The binding site on the ribosomal silencing factor RsfS posed a problem of mixed chemistry. Its strands and helices presented aromatic and aliphatic side chains, interspersed with charged groups and bordered by loops with exposed backbone. A binder had to cover the nonpolar surface while finding partners for the polar groups it shielded from water.

Target sequence: MESLEIAKIAAQTAHEVKADDVLILDVRDMTTVCDYFVIASAPTRIQTKDIARKMEQALEIEGVAKSRIQGRDEASWILLDYGMVVLHVFLTQEREFYDLEGRWSDAEIIFDSNTLSV

The starting binder was an antibody Fv with heavy (HC) and light (LC) chains: VH: EVQLVESGGGVVQPGRSLRLSCAASGFTFSSYAMHWVRQAPGKGLEWVAVIWNDGSKKYYADSVKGRFTISRDNSKSTLYLQMNNLRAEDTAVYYCARDLGSNTIFLYLGEYILLYWGQGTLVTVSS VL: QSVLTQPPSVSAAPGQKVTISCSGSSSNIESRTVSWYQQLPGTAPKLLIYDNNKRPSGIPDRFSGSKSGTSATLGITGLQTGDEADYYCGTTIRKTMQEVFGGGTKLTVL

Predicted complex (target, then binder):
Amino acid sequence: MESLEIAKIAAQTAHEVKADDVLILDVRDMTTVCDYFVIASAPTRIQTKDIARKMEQALEIEGVAKSRIQGRDEASWILLDYGMVVLHVFLTQEREFYDLEGRWSDAEIIFDSNTLSV
Amino acid sequence: EVQLVESGGGVVQPGRSLRLSCAASGFTFSSYAMHWVRQAPGKGLEWVAVIWNDGSKKYYADSVKGRFTISRDNSKSTLYLQMNNLRAEDTAVYYCARDLGSNTIFLYLGEYILLYWGQGTLVTVSS
Amino acid sequence: QSVLTQPPSVSAAPGQKVTISCSGSSSNIESRTVSWYQQLPGTAPKLLIYDNNKRPSGIPDRFSGSKSGTSATLGITGLQTGDEADYYCGTTIRKTMQEVFGGGTKLTVL
């Protein structure tokens, strides 16, 4: 499965389970680290854990290999590394503090849950 | 107390190999990216390589690509630099350094910050 | 021909202020953060400034950093003879995930 499809499934899943401010950033022309960041947040640690679990489940159903994961127990920032796609699920205040999307502000936004058309 | 102790330096002839080690203590080694930085006698700093905290990503300066390999053993809290096909221009003091962040967010911000440094080990490549 | 350009040397008297410049480009300093390192004679480098203007614990506030456009500046006030050292700026090249240092600036306190 192509990296953009992985990113889209993850972002769509996060949006469907009511994650806040879901973004896909295209970083392919900016770095060799990966192709896409998927960024989402929620106001509680329980919600961040649930979003991350739902993203994992959706990708597993599609046959995507399991991620390497960091930060699940603390759940203030959960990182799911699928190789060329990296998922970031933040507690809202941690997202504001680290400002990941601001540090990559010249990246193209492929998906933004706040601007979706019906 | 964070400590980084390099070893394995010495005098070698061109074309030979040498392996450097950096023993780390006083922190959770597996949580941090680690760097090698070198300094030729009388010259400035030259960044050599980084390995991310879990070993998943490694990056090298163009001057050493294909000749040097960075690695780590998190169970031994030890960083390594395997240096093959050594040249006279590789003569330098080699420092290991620990990145600042205790989590991976700083690495995905695309920013390295070399907070703690070892004392260095001298590598001399001469015939 | 360093990616980051620093003056080779600067000097000032004890108690005075000095600034050290670091010039880069839109692909490094402008879009990334800058760190500054001090290397006292015969010692390993030490981090002075990170994230353009932040000091790690133990660094006195007479050391300051700033960034504007493609250039960064280290400021040192109240110069002391113990500040004689080489000073290096550093930044990460995001495209390659490589770190680069400037050529270094030798500070002499006269």

Residues were numbered sequentially along each chain, and those without an HC or LC label belong to the target. Each round altered the parent, the best design up to that point. All structures and outcomes were computed predictions, untested by experiment.

## Round 1: LC 97

Once LC methionine 97 was changed to asparagine, the Fv became a far weaker binder in the prediction. LC Met97, in CDR-L3, had rested against Val33 in a target loop. A short amide is a poor partner for a nonpolar side chain, which may explain the loss, but the variant could not be placed reliably. The parent was kept.

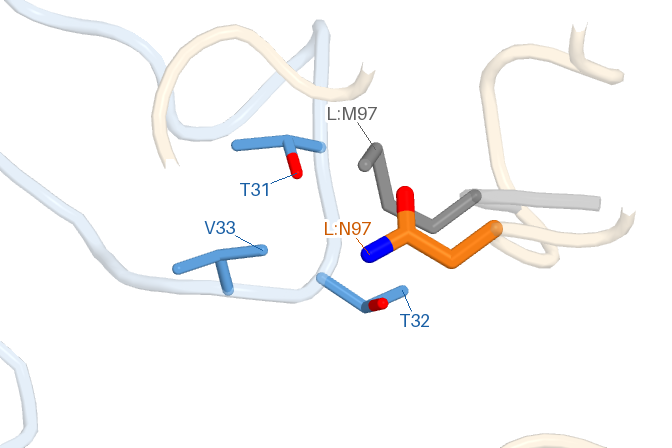
LC methionine 97 to asparagine near Thr31, Thr32 and Val33, with the old side chain gray, the new one orange and target residues blue. The close-ups each come from a single predicted structure, whose polar contacts are dashed; only those that persist from model to model count as bonds in the text.

## Round 2: HC 108

The computed verdict on HC tyrosine 108 to tryptophan was reduced binding. From CDR-H3, HC Tyr108 had occupied a largely nonpolar pocket lined by Val33, Phe37, Leu79, Val86 and His88, while its backbone hydrogen-bonded to Trp104. The larger indole may not have fitted, although no dependable model of the complex emerged. The substitution was dropped.

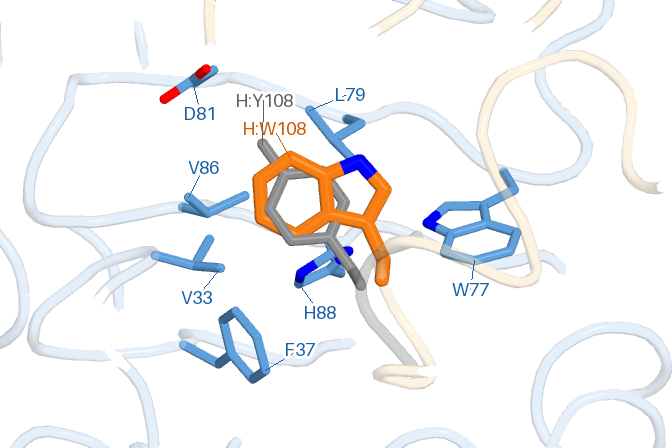
HC tyrosine 108 to tryptophan among Val33, Phe37, Leu79, Val86 and His88.

## Round 3: HC 105

Incorporating HC isoleucine 105 to arginine greatly boosted predicted affinity. In CDR-H3, the isoleucine had made only nonpolar contacts, with Trp77, Phe90 and Tyr98. The arginine lay along Gln70, Trp77 and Leu79, formed a salt bridge with Glu74, and made hydrogen bonds involving its own backbone with Gln70 and the backbone of Trp77. Neighbouring HC Phe106 now met Trp77 and Tyr98.

Arginine probably suited this spot because its stem could cover nonpolar surface while its charged tip reached an acid. Although HC Ser56 lost a hydrogen bond to Arg68 and HC Leu109 left Leu100, this variant became the parent.

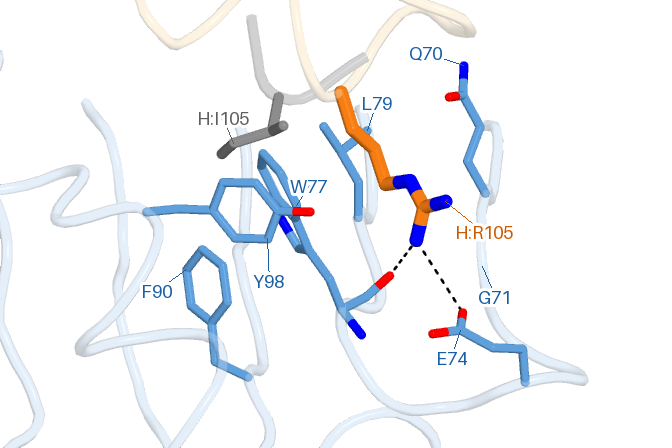
HC isoleucine 105 to arginine with Gln70, Glu74, Trp77, Leu79, Phe90 and Tyr98.

## Round 4: HC 57 and 108

Once HC lysine 57 to tyrosine and HC tyrosine 108 to valine were introduced together, the Fv became a much weaker predicted binder. HC Lys57, in CDR-H2, had touched Val33 and hydrogen-bonded to its backbone. Tyrosine removed that charge, and valine offered little to fill the pocket around Phe37. With the binding geometry uncertain and the changes paired, neither could be blamed individually. Both were discarded.

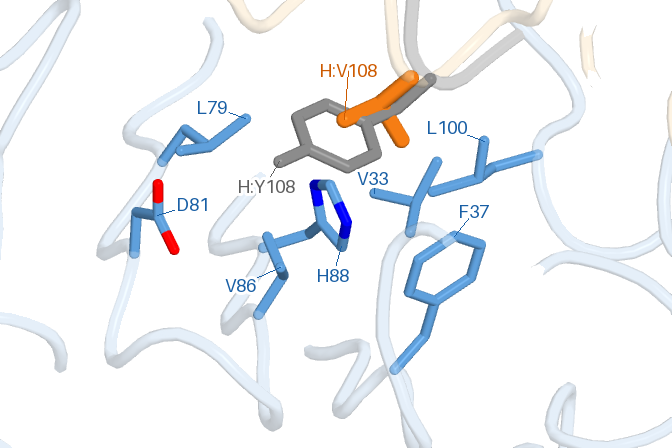
HC tyrosine 108 to valine among Val33, Phe37, Leu79, Val86 and His88.

## Round 5: HC 57

The verdict on HC lysine 57 to arginine was essentially unchanged predicted binding. Arginine preserved the interactions with Val33 and added a hydrogen bond to the Gly83 backbone and a salt bridge to Asp81. The cost of desolvating these groups may have offset the gain. The parent stayed in place.

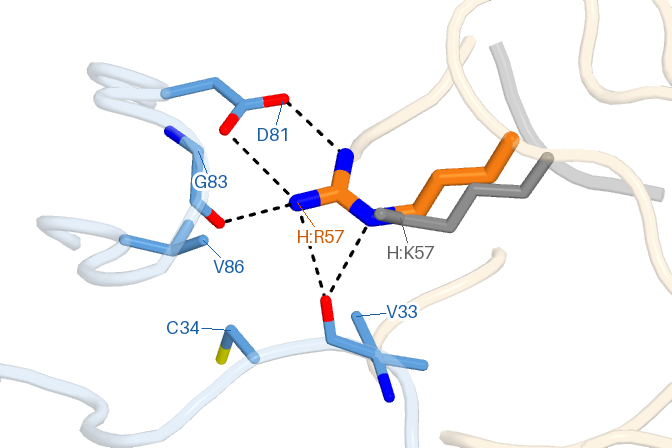
HC lysine 57 to arginine beside Val33, Asp81 and Gly83.

## Round 6: HC 57 and LC 29

Incorporating HC lysine 57 to arginine together with LC isoleucine 29 to lysine boosted modelled affinity. HC Arg57 again reached Asp81 and Gly83, and HC Leu109 regained Leu100. In CDR-L1, LC Ile29 had made no lasting contact, whereas the lysine grazed Asp106.

Since the arginine alone had been neutral, the lysine appeared to make the difference, perhaps through attraction to Asp106, though it was never tested without the arginine. Both substitutions were carried forward.

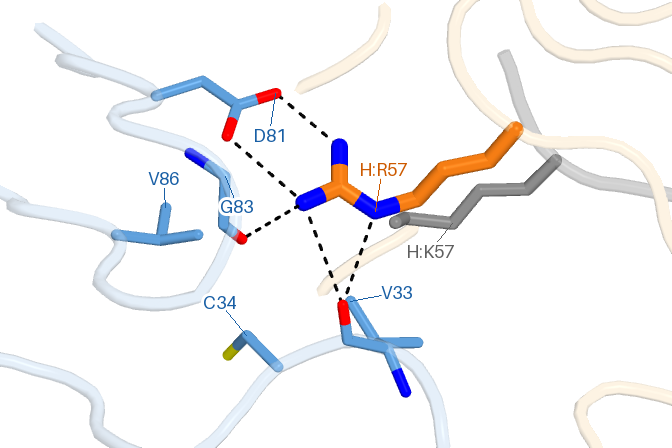
HC lysine 57 to arginine with Val33, Cys34, Asp81 and Gly83.

## Round 7: HC 53

Once HC asparagine 53 was changed to aspartate, the Fv was predicted to be neither appreciably tighter nor weaker. This CDR-H2 position, previously without a persistent partner, now hydrogen-bonded to Gln70, and HC Tyr108 gained a bond to Asp81. Such bonds may simply have replaced bonds to water. The substitution was not retained.

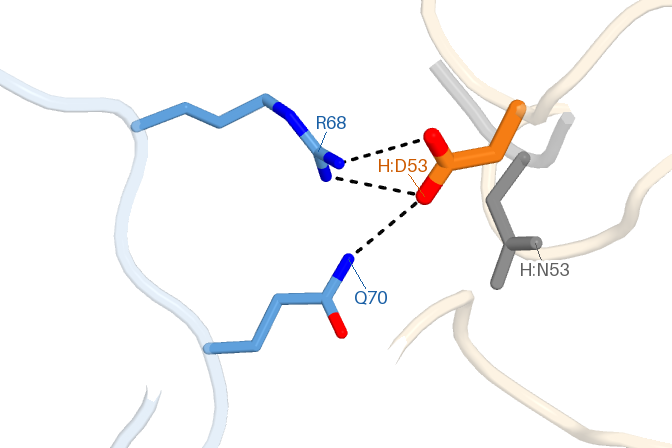
HC asparagine 53 to aspartate near Arg68 and Gln70.

## Round 8: HC 59

The computed verdict on HC tyrosine 59 to arginine was sharply reduced binding. Both side chains only brushed Thr32 and Val33 from CDR-H2, so the direct contacts did not explain the loss. Elsewhere, LC Arg94 came close to the like-charged Arg103 and HC Leu109 lost Leu100, suggesting a wider shift. The tyrosine was kept.

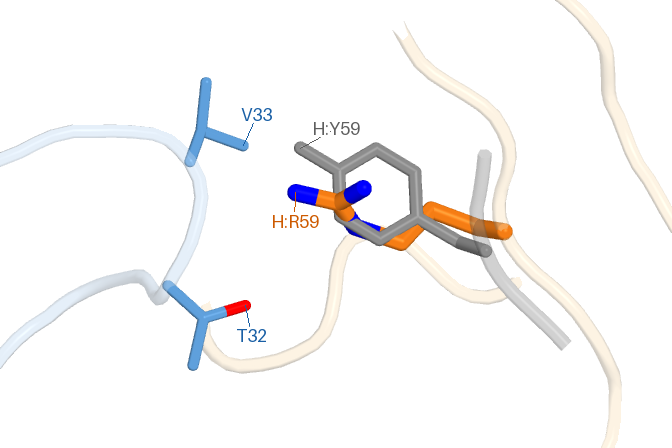
HC tyrosine 59 to arginine beside Thr32 and Val33.

## Round 9: HC 57 and 105

Incorporating HC arginine 57 to lysine and HC arginine 105 to aspartate greatly reduced predicted affinity. The lysine held Val33 but gave up Asp81 and Gly83. The aspartate lost the Glu74 salt bridge and only skimmed Trp77 and Tyr98, while HC Phe106 and HC Leu109 also withdrew from Trp77. A short acid seemed ill suited to an aromatic surface beside a glutamate, but the two effects were inseparable. The parent stood.

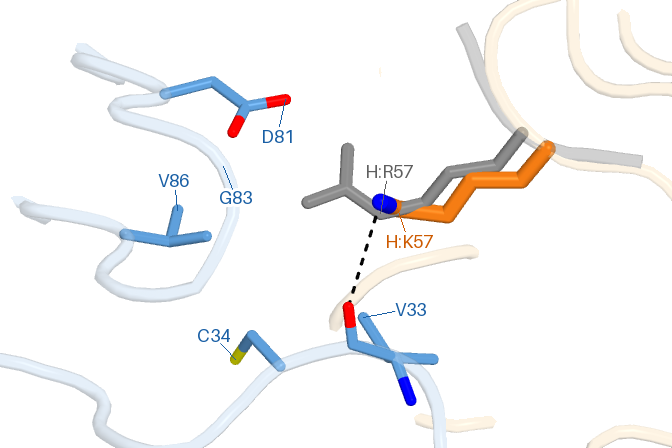
HC arginine 57 to lysine beside Val33, Asp81 and Gly83.

## Round 10: HC 106

Once HC phenylalanine 106 was changed to serine, the modelled binder was about as tight as before. The CDR-H3 ring had lain against Trp77 and Tyr98, whereas serine scarcely reached Trp77. These aromatic contacts apparently contributed little on balance. With nothing gained, phenylalanine remained.

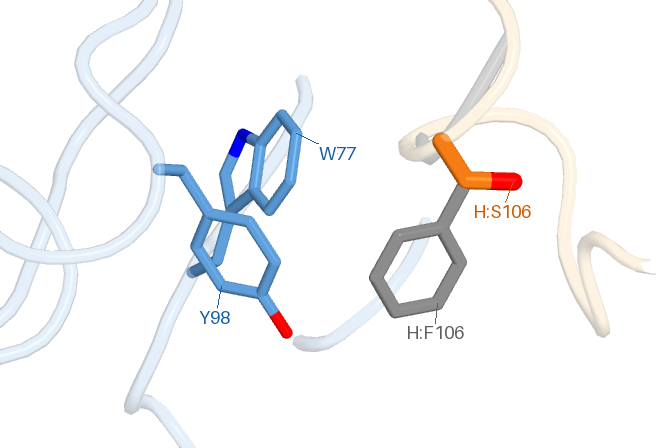
HC phenylalanine 106 to serine near Trp77 and Tyr98.

## Round 11: LC 95

The verdict on LC lysine 95 to serine was reduced predicted binding. The main-chain hydrogen bonds from this CDR-L3 residue to Met30 and Thr32 survived, but the bond to the Asp29 backbone disappeared. The reach and charge of lysine probably helped beside this acidic loop, and it was retained.

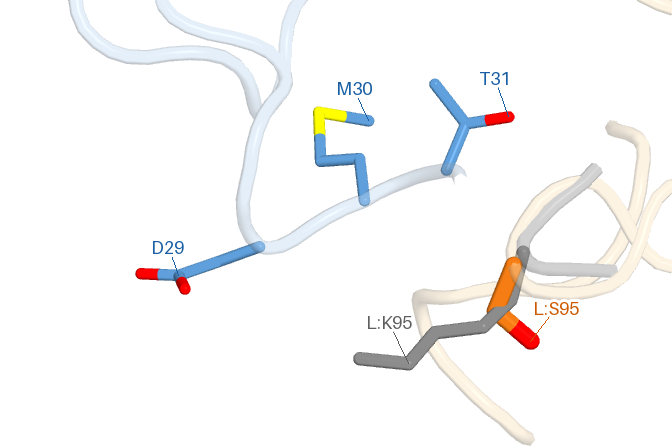
LC lysine 95 to serine beside Asp29, Met30 and Thr31.

## Round 12: HC 108 and LC 95

Incorporating HC tyrosine 108 to isoleucine with LC lysine 95 to serine reduced computed affinity. Isoleucine touched only Phe37 in the pocket and lost the backbone bond to Trp104, while serine kept only its main-chain pairing with Thr32. The branched side chain appeared too short, but serine alone had already been unfavorable, so the cost of isoleucine was uncertain. Neither was kept.

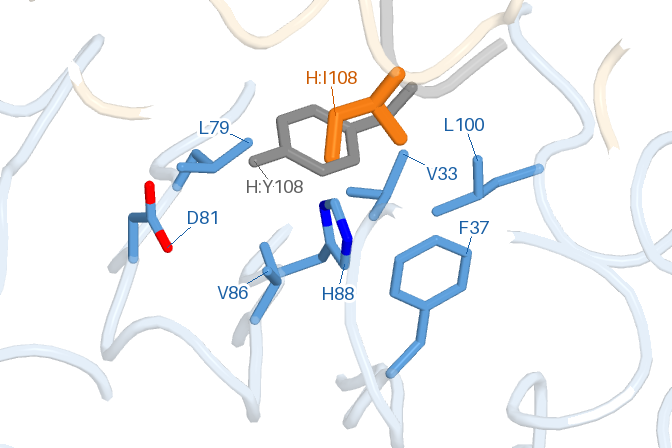
HC tyrosine 108 to isoleucine among Val33, Phe37, Leu79, Val86 and His88.

## Round 13: HC 108

Once HC tyrosine 108 was changed to methionine, the Fv became a tighter binder in the prediction. Methionine retained the contacts with Val33, Phe37, Leu79, Val86 and His88, along with the backbone bond to Trp104. HC Thr104 settled against Leu79, and HC Asp54 gained a backbone hydrogen bond to Arg68, although it also approached the like-charged Asp81.

A flexible, unbranched chain may have fitted the pocket more comfortably than a rigid ring, while reaching farther than valine or isoleucine. This variant became the parent.

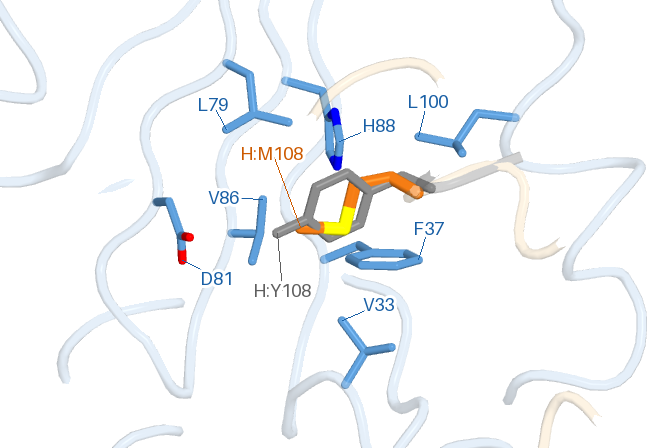
HC tyrosine 108 to methionine among Val33, Phe37, Leu79, Val86 and His88.

## Round 14: HC 57

The computed verdict on HC arginine 57 to lysine was greatly reduced binding. Lysine still engaged Val33 but lost Asp81 and Gly83, and HC Asp54 and HC Ser56 both parted from Arg68. The two residues had performed alike in round 5, so the value of arginine apparently depended on the substitutions adopted since. It may now have steadied CDR-H2 by offsetting the repulsion between HC Asp54 and Asp81. Arginine was retained.

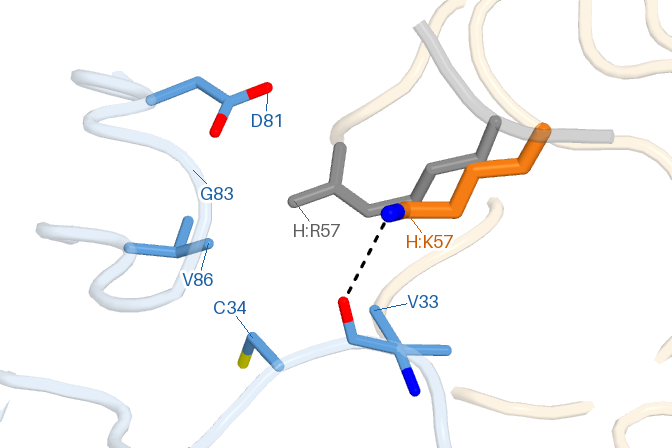
HC arginine 57 to lysine with Val33, Cys34, Asp81 and Gly83.

## Round 15: HC 105 and 110

Incorporating HC arginine 105 to isoleucine and HC glycine 110 to valine sharply reduced predicted affinity. Valine pressed against Trp104, which the CDR-H3 glycine had only grazed. Isoleucine, however, kept none of the arginine's contacts, and HC Leu109 left Trp77 and Leu100. Round 3 pointed to the missing arginine as a likely cause, though valine might also have distorted the loop. Both were rejected.

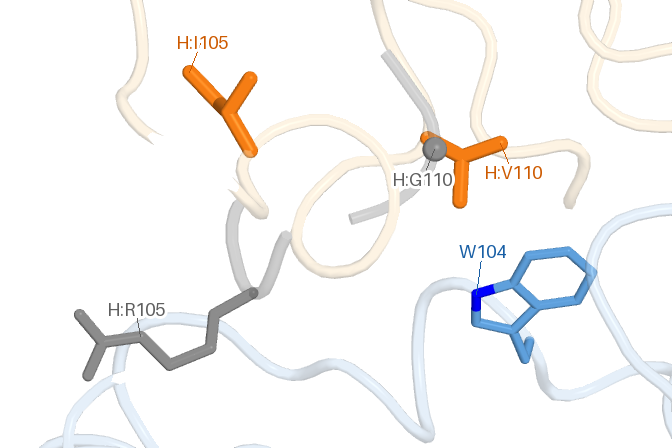
HC arginine 105 to isoleucine and HC glycine 110 to valine, with Trp104 drawn and the old binder laid onto the new pose.

## Round 16: HC 104

Once HC threonine 104 was changed to histidine, the Fv became a weaker modelled binder. Histidine exchanged this CDR-H3 position's contact with Leu79 for packing and hydrogen bonds with Gln70 and Asp81, while HC Arg105 lost touch with Gln70. The new polar contacts seemingly did not repay the packing they displaced, and threonine stayed.

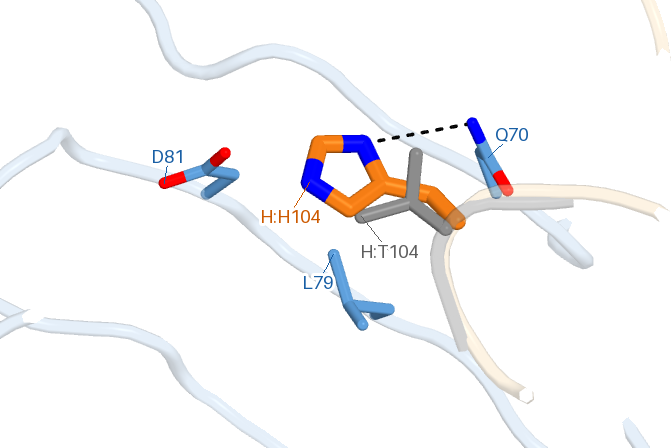
HC threonine 104 to histidine near Gln70, Leu79 and Asp81.

## Round 17: HC 56

The verdict on HC serine 56 to glutamine was reduced predicted binding. Serine had sat against Arg68, which the longer glutamine hardly reached. HC Asp54 lost its backbone bond to Arg68 and HC Met108 lost Leu79, despite new CDR-H3 contacts with Gln70. A small residue probably let CDR-H2 lie closer to the target. The parent was kept.

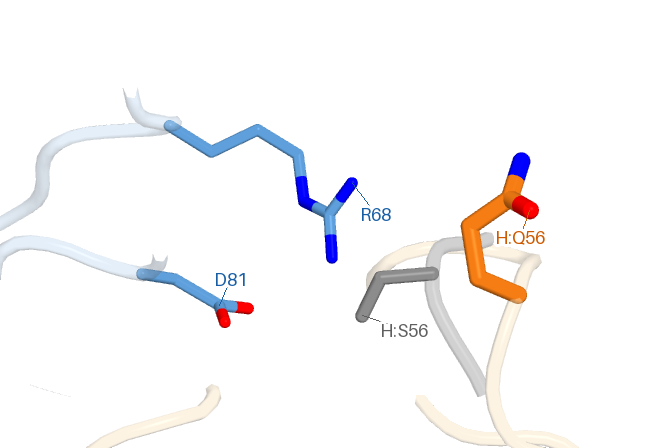
HC serine 56 to glutamine near Arg68 and Asp81.

## The design and its site

The best design came from round 13 and carried HC lysine 57 to arginine, HC isoleucine 105 to arginine, HC tyrosine 108 to methionine and LC isoleucine 29 to lysine. It was predicted to bind far better than the starting Fv, with a confidently modelled interface.

Final sequences: VH: EVQLVESGGGVVQPGRSLRLSCAASGFTFSSYAMHWVRQAPGKGLEWVAVIWNDGSRKYYADSVKGRFTISRDNSKSTLYLQMNNLRAEDTAVYYCARDLGSNTRFLMLGEYILLYWGQGTLVTVSS VL: QSVLTQPPSVSAAPGQKVTISCSGSSSNKESRTVSWYQQLPGTAPKLLIYDNNKRPSGIPDRFSGSKSGTSATLGITGLQTGDEADYYCGTTIRKTMQEVFGGGTKLTVL

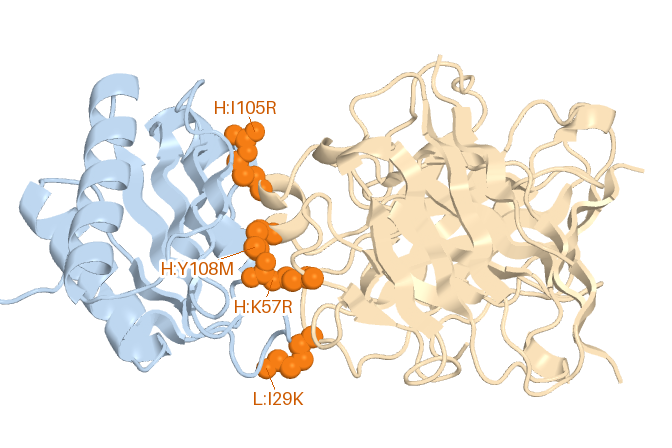
The final complex, with the target pale blue, the binder pale orange and side chains that differ from the start as orange spheres.

The predictions favored a nonpolar core flanked by long basic side chains. The pocket around Phe37 preferred flexible methionine at HC 108. Arginine at HC 105 spanned Trp77 and reached Glu74, while arginine at HC 57 linked Val33, Asp81 and Gly83, an advantage seen only alongside other substitutions. The loop from Asp29 to Val33 favored lysine at LC 95 and methionine at LC 97, and lysine at LC 29 appeared useful near Asp106.

The predictions disfavored tryptophan at HC 108, arginine at HC 59 and the larger residues tried at HC 56 and HC 104. Short branched residues at HC 108 and an acid at HC 105 also fared poorly, though only in paired substitutions. Added hydrogen bonds alone were an unreliable guide, and were best avoided where they displaced existing packing.